Interface replacements in a nanobody against a Rhodococcus cupin

The starting design is a nanobody (VHH) modelled against the strands and loops of a cupin type-2 domain-containing protein from Rhodococcus. All structures and effects here come from comparing computed complexes, and none is measured.

Target: MHGLDFETGRVEFDPLVDTGEFAPHHKGWIEHVTIECGELEIALEGHSYYLGEGDALYFESDVTHAFRNPGRVMTVAYIVMSGGRQLL

Starting design: QVQLQESGGGLVQAGGSLRLSCAASGTILSNNPMGWYRQAPGKQREWVAGINYDGRTAYADFVKGRFTISRDNAKNTVFLQMNSLKPEDTAVYYCNRNMARGRNREYPWGKGTQVTVSS

The predicted pose of the binder on its target:
């Protein structure tokens, strides 16, 4: 195996959802979030980033993080998580 | 282990009302946004309504104005008041925490409660 580690997935965030804090991933992990529709709040170490349709955010996910849908419509996002040796 | 019990379903004529209850063991209700979902035969489960821990509510377009979600934290219970029921509302209704499907592991679903609306 060539040591490539990444995951990609489509995530549906119910209106008003608050995922709560995720534990930090291992050092070197990153997440790239792209919003297809709706809006999403991404909290990183207590600081919030607000994304709307077509927005994207790239962040190192070795810190505490959480996702919230502050809106009243479903949010659809695509999240790529990667780490280890052959990063994207 | 968290368990969810839905109740209050039944057979009702169109235009009638039902009140669904969701009892949860553990602390799931007081610390989480909660929602109601429904699934008709041969269809995917769909979100119906949600309530946040601060009391804010949201509703799917197809039920807004007819349904009201509420919670009673002292009883560890979430309710769905369903008025002006239509045959299209026929489904098994489930409660659960609101979810980021595809990111969070889903909490186990209860058995649900059958709502049948006759025309």
């Amino acid at each position: 195996m060539h040591g490539l580690d990444f995951e990609t997935g489509r995530v549906e965030f119910d209106p008003l959802v608050d995922t709560g804090e995720f534990a930090p991933h291992h050092k070197g992990w990153i997440e790239h979030v792209t919003i297809e529709c709706g809006e999403l709040e991404i909290a990183l170490e207590g600081h919030s980033y607000y994304l709307g349709e077509g927005d994207a955010l790239y962040f190192e996910s070795d810190v505490t993080h959480a996702f919230r849908n502050p809106g009243r419509v479903m949010t659809v996002a695509y999240i790529v998580m990667s780490g280890g040796r052959q990063l994207l | 282990q968290v368990q969810l019990q839905e109740s209050g379903g039944g057979l009702v004529q169109a235009g009638g009302s039902l009140r669904l209850s969701c009892a949860a063991s553990g602390t799931i209700l007081s610390n989480n946004p909660m929602g109601w979902y429904r699934q008709a035969p041969g269809k995917q489960r769909e979100w119906v309504a949600g309530i946040n821990y601060d009391g804010r509510t949201a509703y799917a377009d197809f039920v807004k104005g007819r349904f009201t979600i509420s919670r009673d934290n002292a009883k560890n219970t979430v309710f769905l008041q369903m008025n002006s029921l239509k045959p299209e509302d026929t489904a098994v209704y489930y409660c659960n925490r609101n979810m980021a499907r595809g990111r969070n592991r889903e909490y186990p679903w209860g058995k649900g409660t059958q709502v049948t609306v006759s025309s």

Numbering is sequential along each chain, without an antibody scheme. The binder's CDR3 pairs its backbone with target E12 and D14 and reaches toward F22 and E31. CDR1 touches target V17, CDR2 meets target L16, D18 and R72, and the binder's framework residues Y37 and W47 rest against target D14. Each mutant is built from and compared with the reference, the best design so far.

1. R56->K replaces a CDR2 arginine that lies against target L16. Per the model, binding moves neither clearly up nor down, and R56 stays. The lysine keeps that contact and hydrogen-bonds to the target P70 backbone, but also meets target R72, whose like charge may offset any gain.

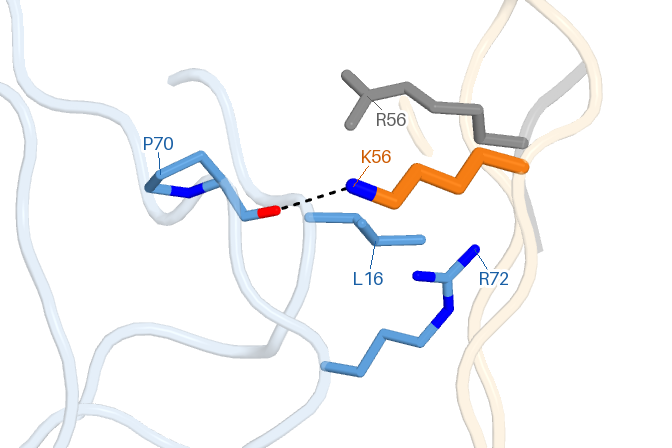
R56->K near target L16, P70 and R72, with the old side chain gray, the new one orange and target residues blue. Dashes in these pictures mark polar contacts in a single prediction; only those that persist from model to model count as bonds in the text.

2. A58->G removes a CDR2 methyl group that touches target L16 and R72. This is predicted to destabilize the complex, and A58 is kept. The mutant cannot be placed reliably; lost packing and a looser backbone are plausible causes.

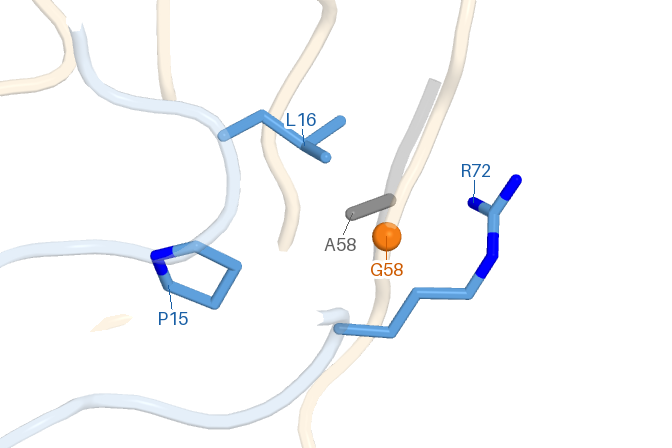
A58->G beside target P15, L16 and R72.

3. R103->N shortens a CDR3 arginine that contacts target V11, F22 and F67, forms a salt bridge with E31 and hydrogen-bonds to H65. The computed call is far worse, so the reference stands. No dependable binding mode emerges, perhaps because asparagine cannot reach these partners.

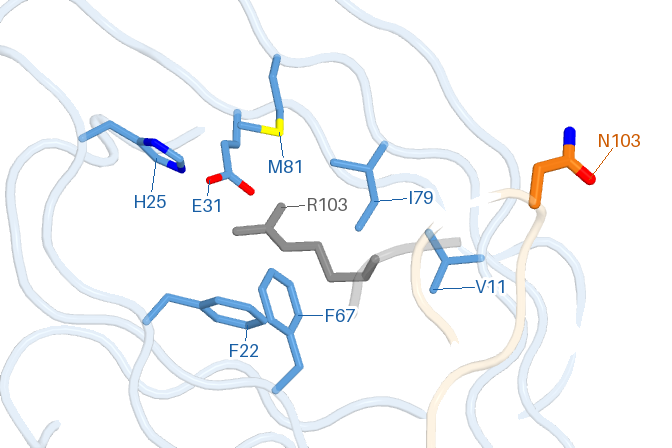
R103->N, laid onto the reference pose, with target V11, F22, E31 and F67.

4. A100->I enlarges a CDR3 residue resting on target F13. With it installed, the nanobody is expected to be a far inferior binder, and A100 remains. Its placement is uncertain, but a branched side chain may not fit so near the paired backbones.

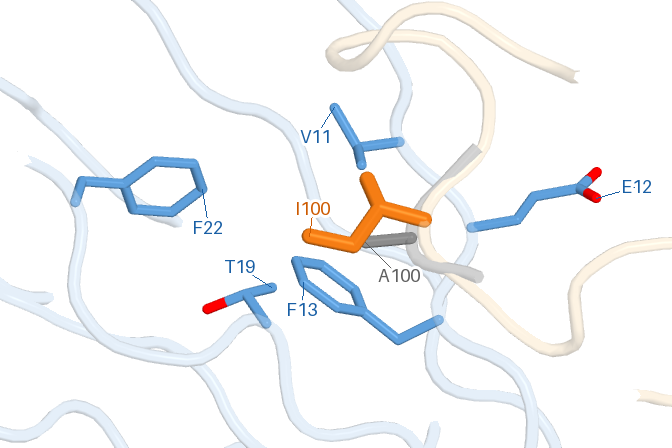
A100->I near target E12, F13 and F22.

5. P33->R exchanges the CDR1 proline that touches target V17. The predicted interaction suffers greatly, and the replacement is dropped. The mutant has no well-defined position, which may mean that a long, charged side chain is hard to accommodate against this target loop.

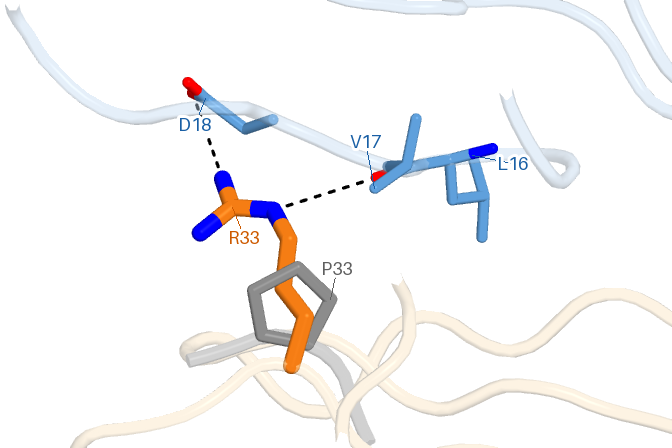
P33->R beside target L16, V17 and D18.

6. R101->F replaces a CDR3 arginine that forms salt bridges with target E12 and D14 and pairs its backbone with E12. Modelled binding moves sharply downward, and R101 stays. No reliable arrangement is found, probably because the ring offers these two acids no countercharge.

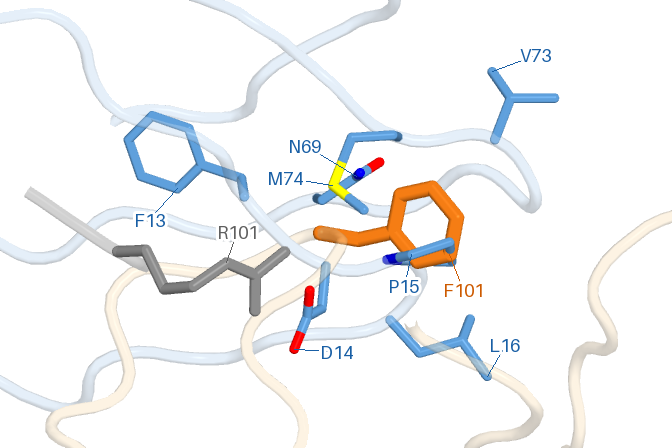
R101->F, superposed on the reference pose, with target F13, D14, P15 and M74.

7. R101->I puts an aliphatic side chain in place of the same partner of target E12 and D14. The predicted outcome is a strongly destabilized complex, and the reference is unchanged. The geometry is again unresolved. Both mutants at this position suggest that hydrophobic bulk cannot stand in for the salt bridges.

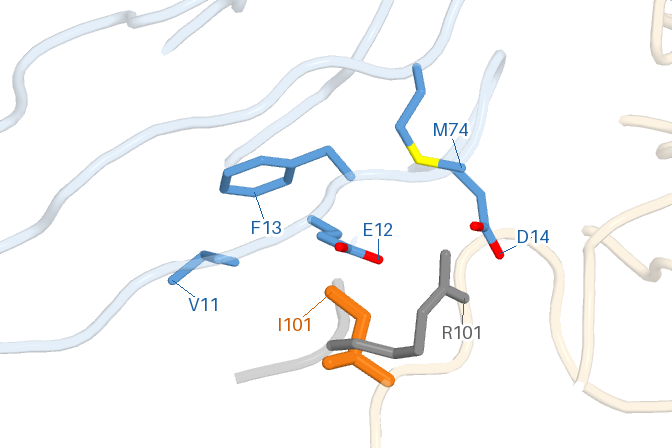
R101->I, laid onto the reference pose, with target E12, F13 and D14.

8. R103->E reverses the charge of the residue paired with target E31. The prediction is far worse, and the mutant is set aside. Its contacts cannot be assigned with confidence, though repulsion from target E31 and a carboxylate among hydrophobic residues are likely penalties.

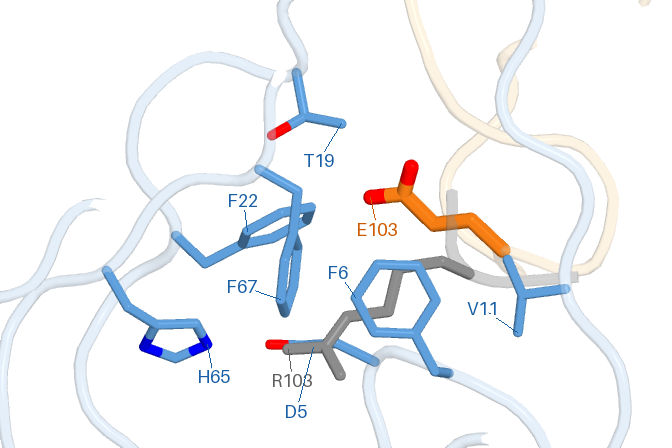
R103->E among target V11, F22, H65 and F67.

9. P33->S places a small polar residue where proline meets target V17. The mutant is expected to be a superior binder and becomes the reference. S33 trades that contact for a hydrogen bond to the target L16 backbone, while binder Y37 loses its packing against target D14. The new bond appears to outweigh both losses.

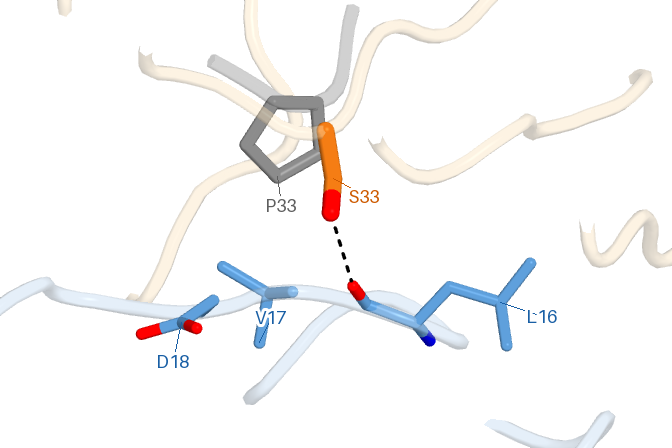
P33->S with target L16, V17 and D18.

10. S33->F replaces the serine bonded to the target L16 backbone. The modelled interaction suffers, so S33 is retained. The ring lies against target V17 but cannot supply the hydrogen bond, and binder N98 loses contact with target D14. A small polar group seems to suit this loop better than bulk does.

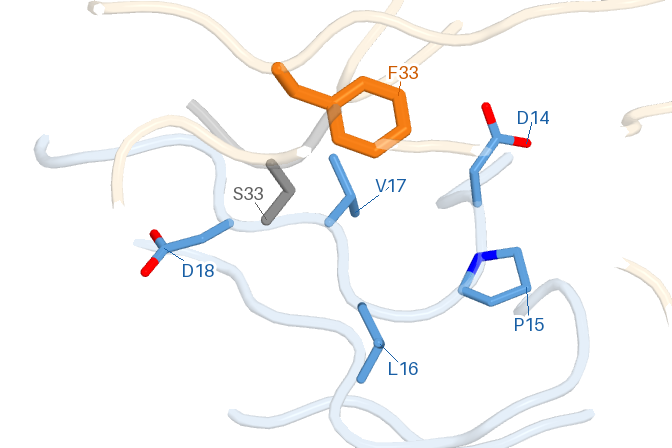
S33->F along target D14 to D18.

11. M99->Y alters a CDR3 residue that hydrogen-bonds to target D14 through its backbone. Predicted binding falls steeply, and M99 stays. The tyrosine makes the same backbone bonds, so the contacts do not explain the loss.

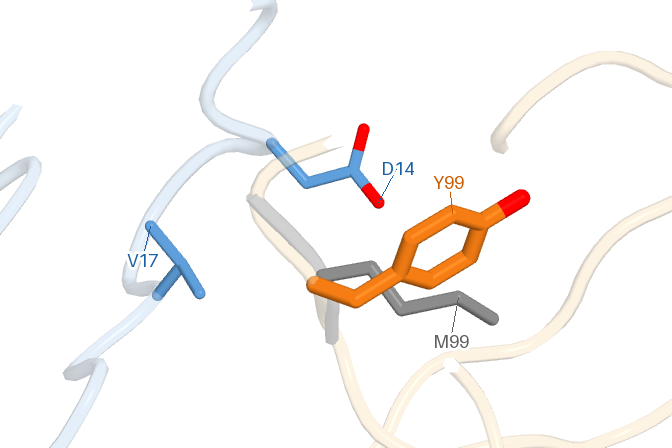
M99->Y near target D14 and V17.

12. N104->E changes a CDR3 residue that only grazes target T19 and F22. The replacement is computed to stabilize the complex and joins S33 in the reference. E104 settles against target T19, although binder Y53 loses packing with target D18 and binder T57 its backbone bond to target R72. Longer reach may be responsible, since no salt bridge appears.

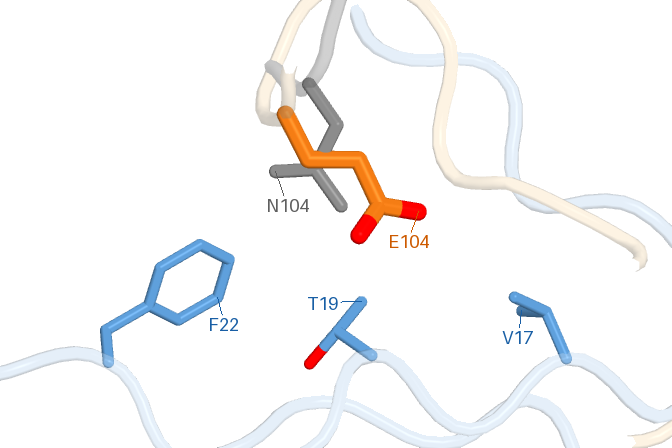
N104->E beside target V17, T19 and F22.

13. R103->Y replaces the arginine that spans target V11, F22, F67, E31 and H65. The computed call is better, and Y103 is carried forward. Tyrosine keeps the three hydrophobic contacts, adds target I79 and hydrogen-bonds to both E31 and H65. The lost contacts of binder Y53 and T57 also return. A ring with a polar tip apparently serves both parts of this pocket without needing a positive charge.

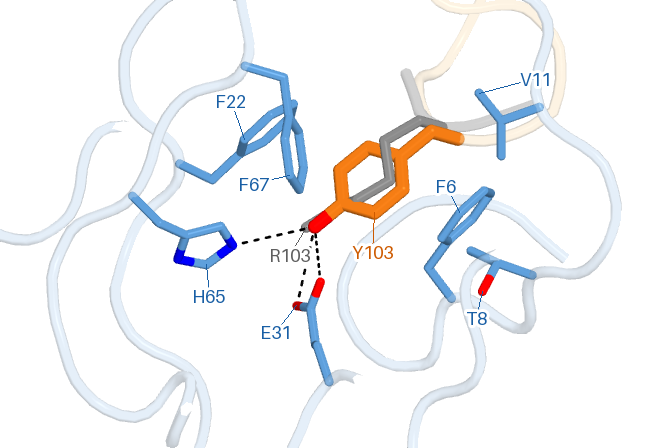
R103->Y among target V11, F22, E31, H65 and F67.

14. Y103->I removes that ring and the hydroxyl facing target E31 and H65. The mutant is predicted to be an inferior binder, and Y103 stays. Isoleucine contacts target V11, F13, F22 and F67 but lacks both hydrogen bonds and the I79 contact, and binder E104 no longer rests on target F22. Hydrophobic packing alone seems to satisfy the pocket only partly.

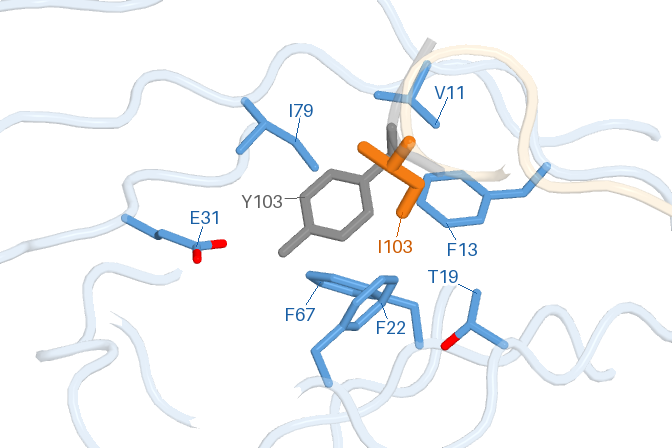
Y103->I with target V11, F13, F22, E31, F67 and I79.

15. G50->N adds a side chain to a CDR2 glycine in marginal contact with target L16. The predicted interaction suffers badly, and G50 is kept. Asparagine merely brushes target P15, L16 and V17. Binder S33 gains a bond to the target D18 backbone, but binder N98 loses its hold on target D14 and P15, and binder A58 its contact with target R72. The added volume probably displaces the surrounding interface.

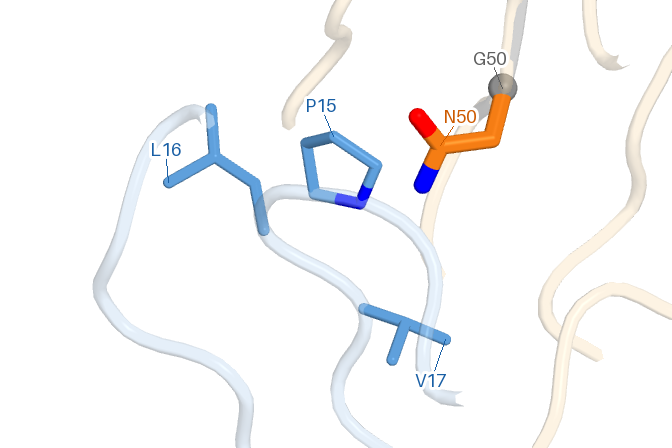
G50->N, with the old binder laid onto the new pose, near target P15, L16 and V17.

16. A58->P replaces the alanine lying against target L16 and R72. Modelled binding drops sharply, and A58 remains. Proline contacts target P15 and L16, while binder S33 loses its hydrogen bond and binder Y37 and Y53 lose packing with target D14 and D18, respectively. Its rigid ring may distort CDR2 and shift how the binder sits.

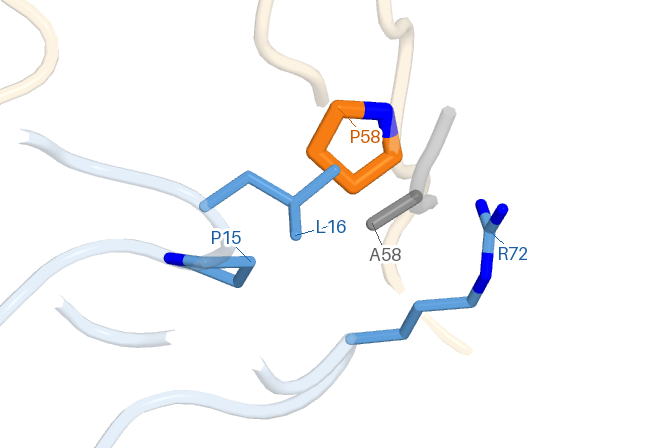
A58->P beside target P15, L16 and R72.

17. Y103->D puts a short acid in place of the tyrosine bonded to target E31 and H65. It is predicted to destabilize the complex severely and is not adopted. No trustworthy pose results; aspartate likely leaves the pocket underfilled and brings a like charge toward target E31.

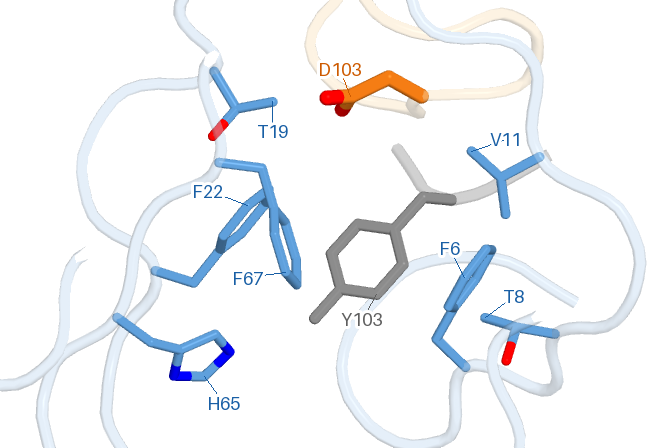
Y103->D, superposed on the reference pose, with target V11, F22, H65 and F67.

The best design overall is P33->S/R103->Y/N104->E. It is predicted to bind far better than the starting design, with moderate confidence in its modelled interface.

Final design: QVQLQESGGGLVQAGGSLRLSCAASGTILSNNSMGWYRQAPGKQREWVAGINYDGRTAYADFVKGRFTISRDNAKNTVFLQMNSLKPEDTAVYYCNRNMARGYEREYPWGKGTQVTVSS

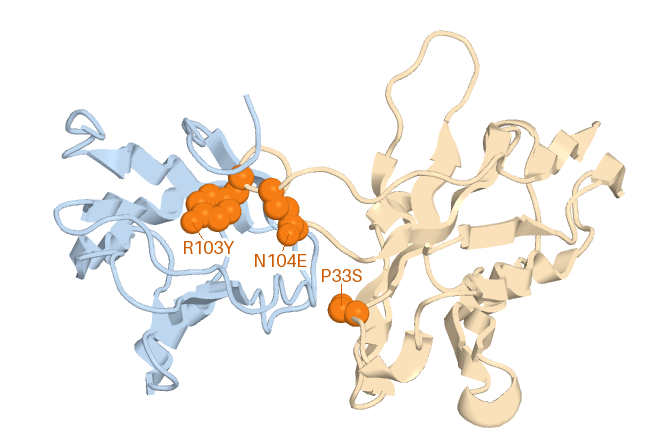
The final complex, with the target pale blue, the binder pale orange and side chains that differ from the start as orange spheres.

The predictions favor a binder whose CDR3 backbone pairs with target E12 and D14, with arginine at binder position 101 to complement both acids. At binder position 103 they favor a long side chain that both packs and hydrogen-bonds, tyrosine above arginine or isoleucine. They also prefer serine at binder position 33, bonded to the target L16 backbone, and glutamate at 104, against target T19 and F22. Binder Y37, W47, Y53 and N98 contribute contacts but are untested, and position 56 accepts arginine or lysine.

The tested alternatives argue for keeping binder G50, A58, M99 and A100. The binder replacements to avoid are bulky residues at 33, hydrophobic residues at 101, acidic or short polar residues at 103, added volume at 50 or 100, tyrosine at 99, and glycine or proline at 58.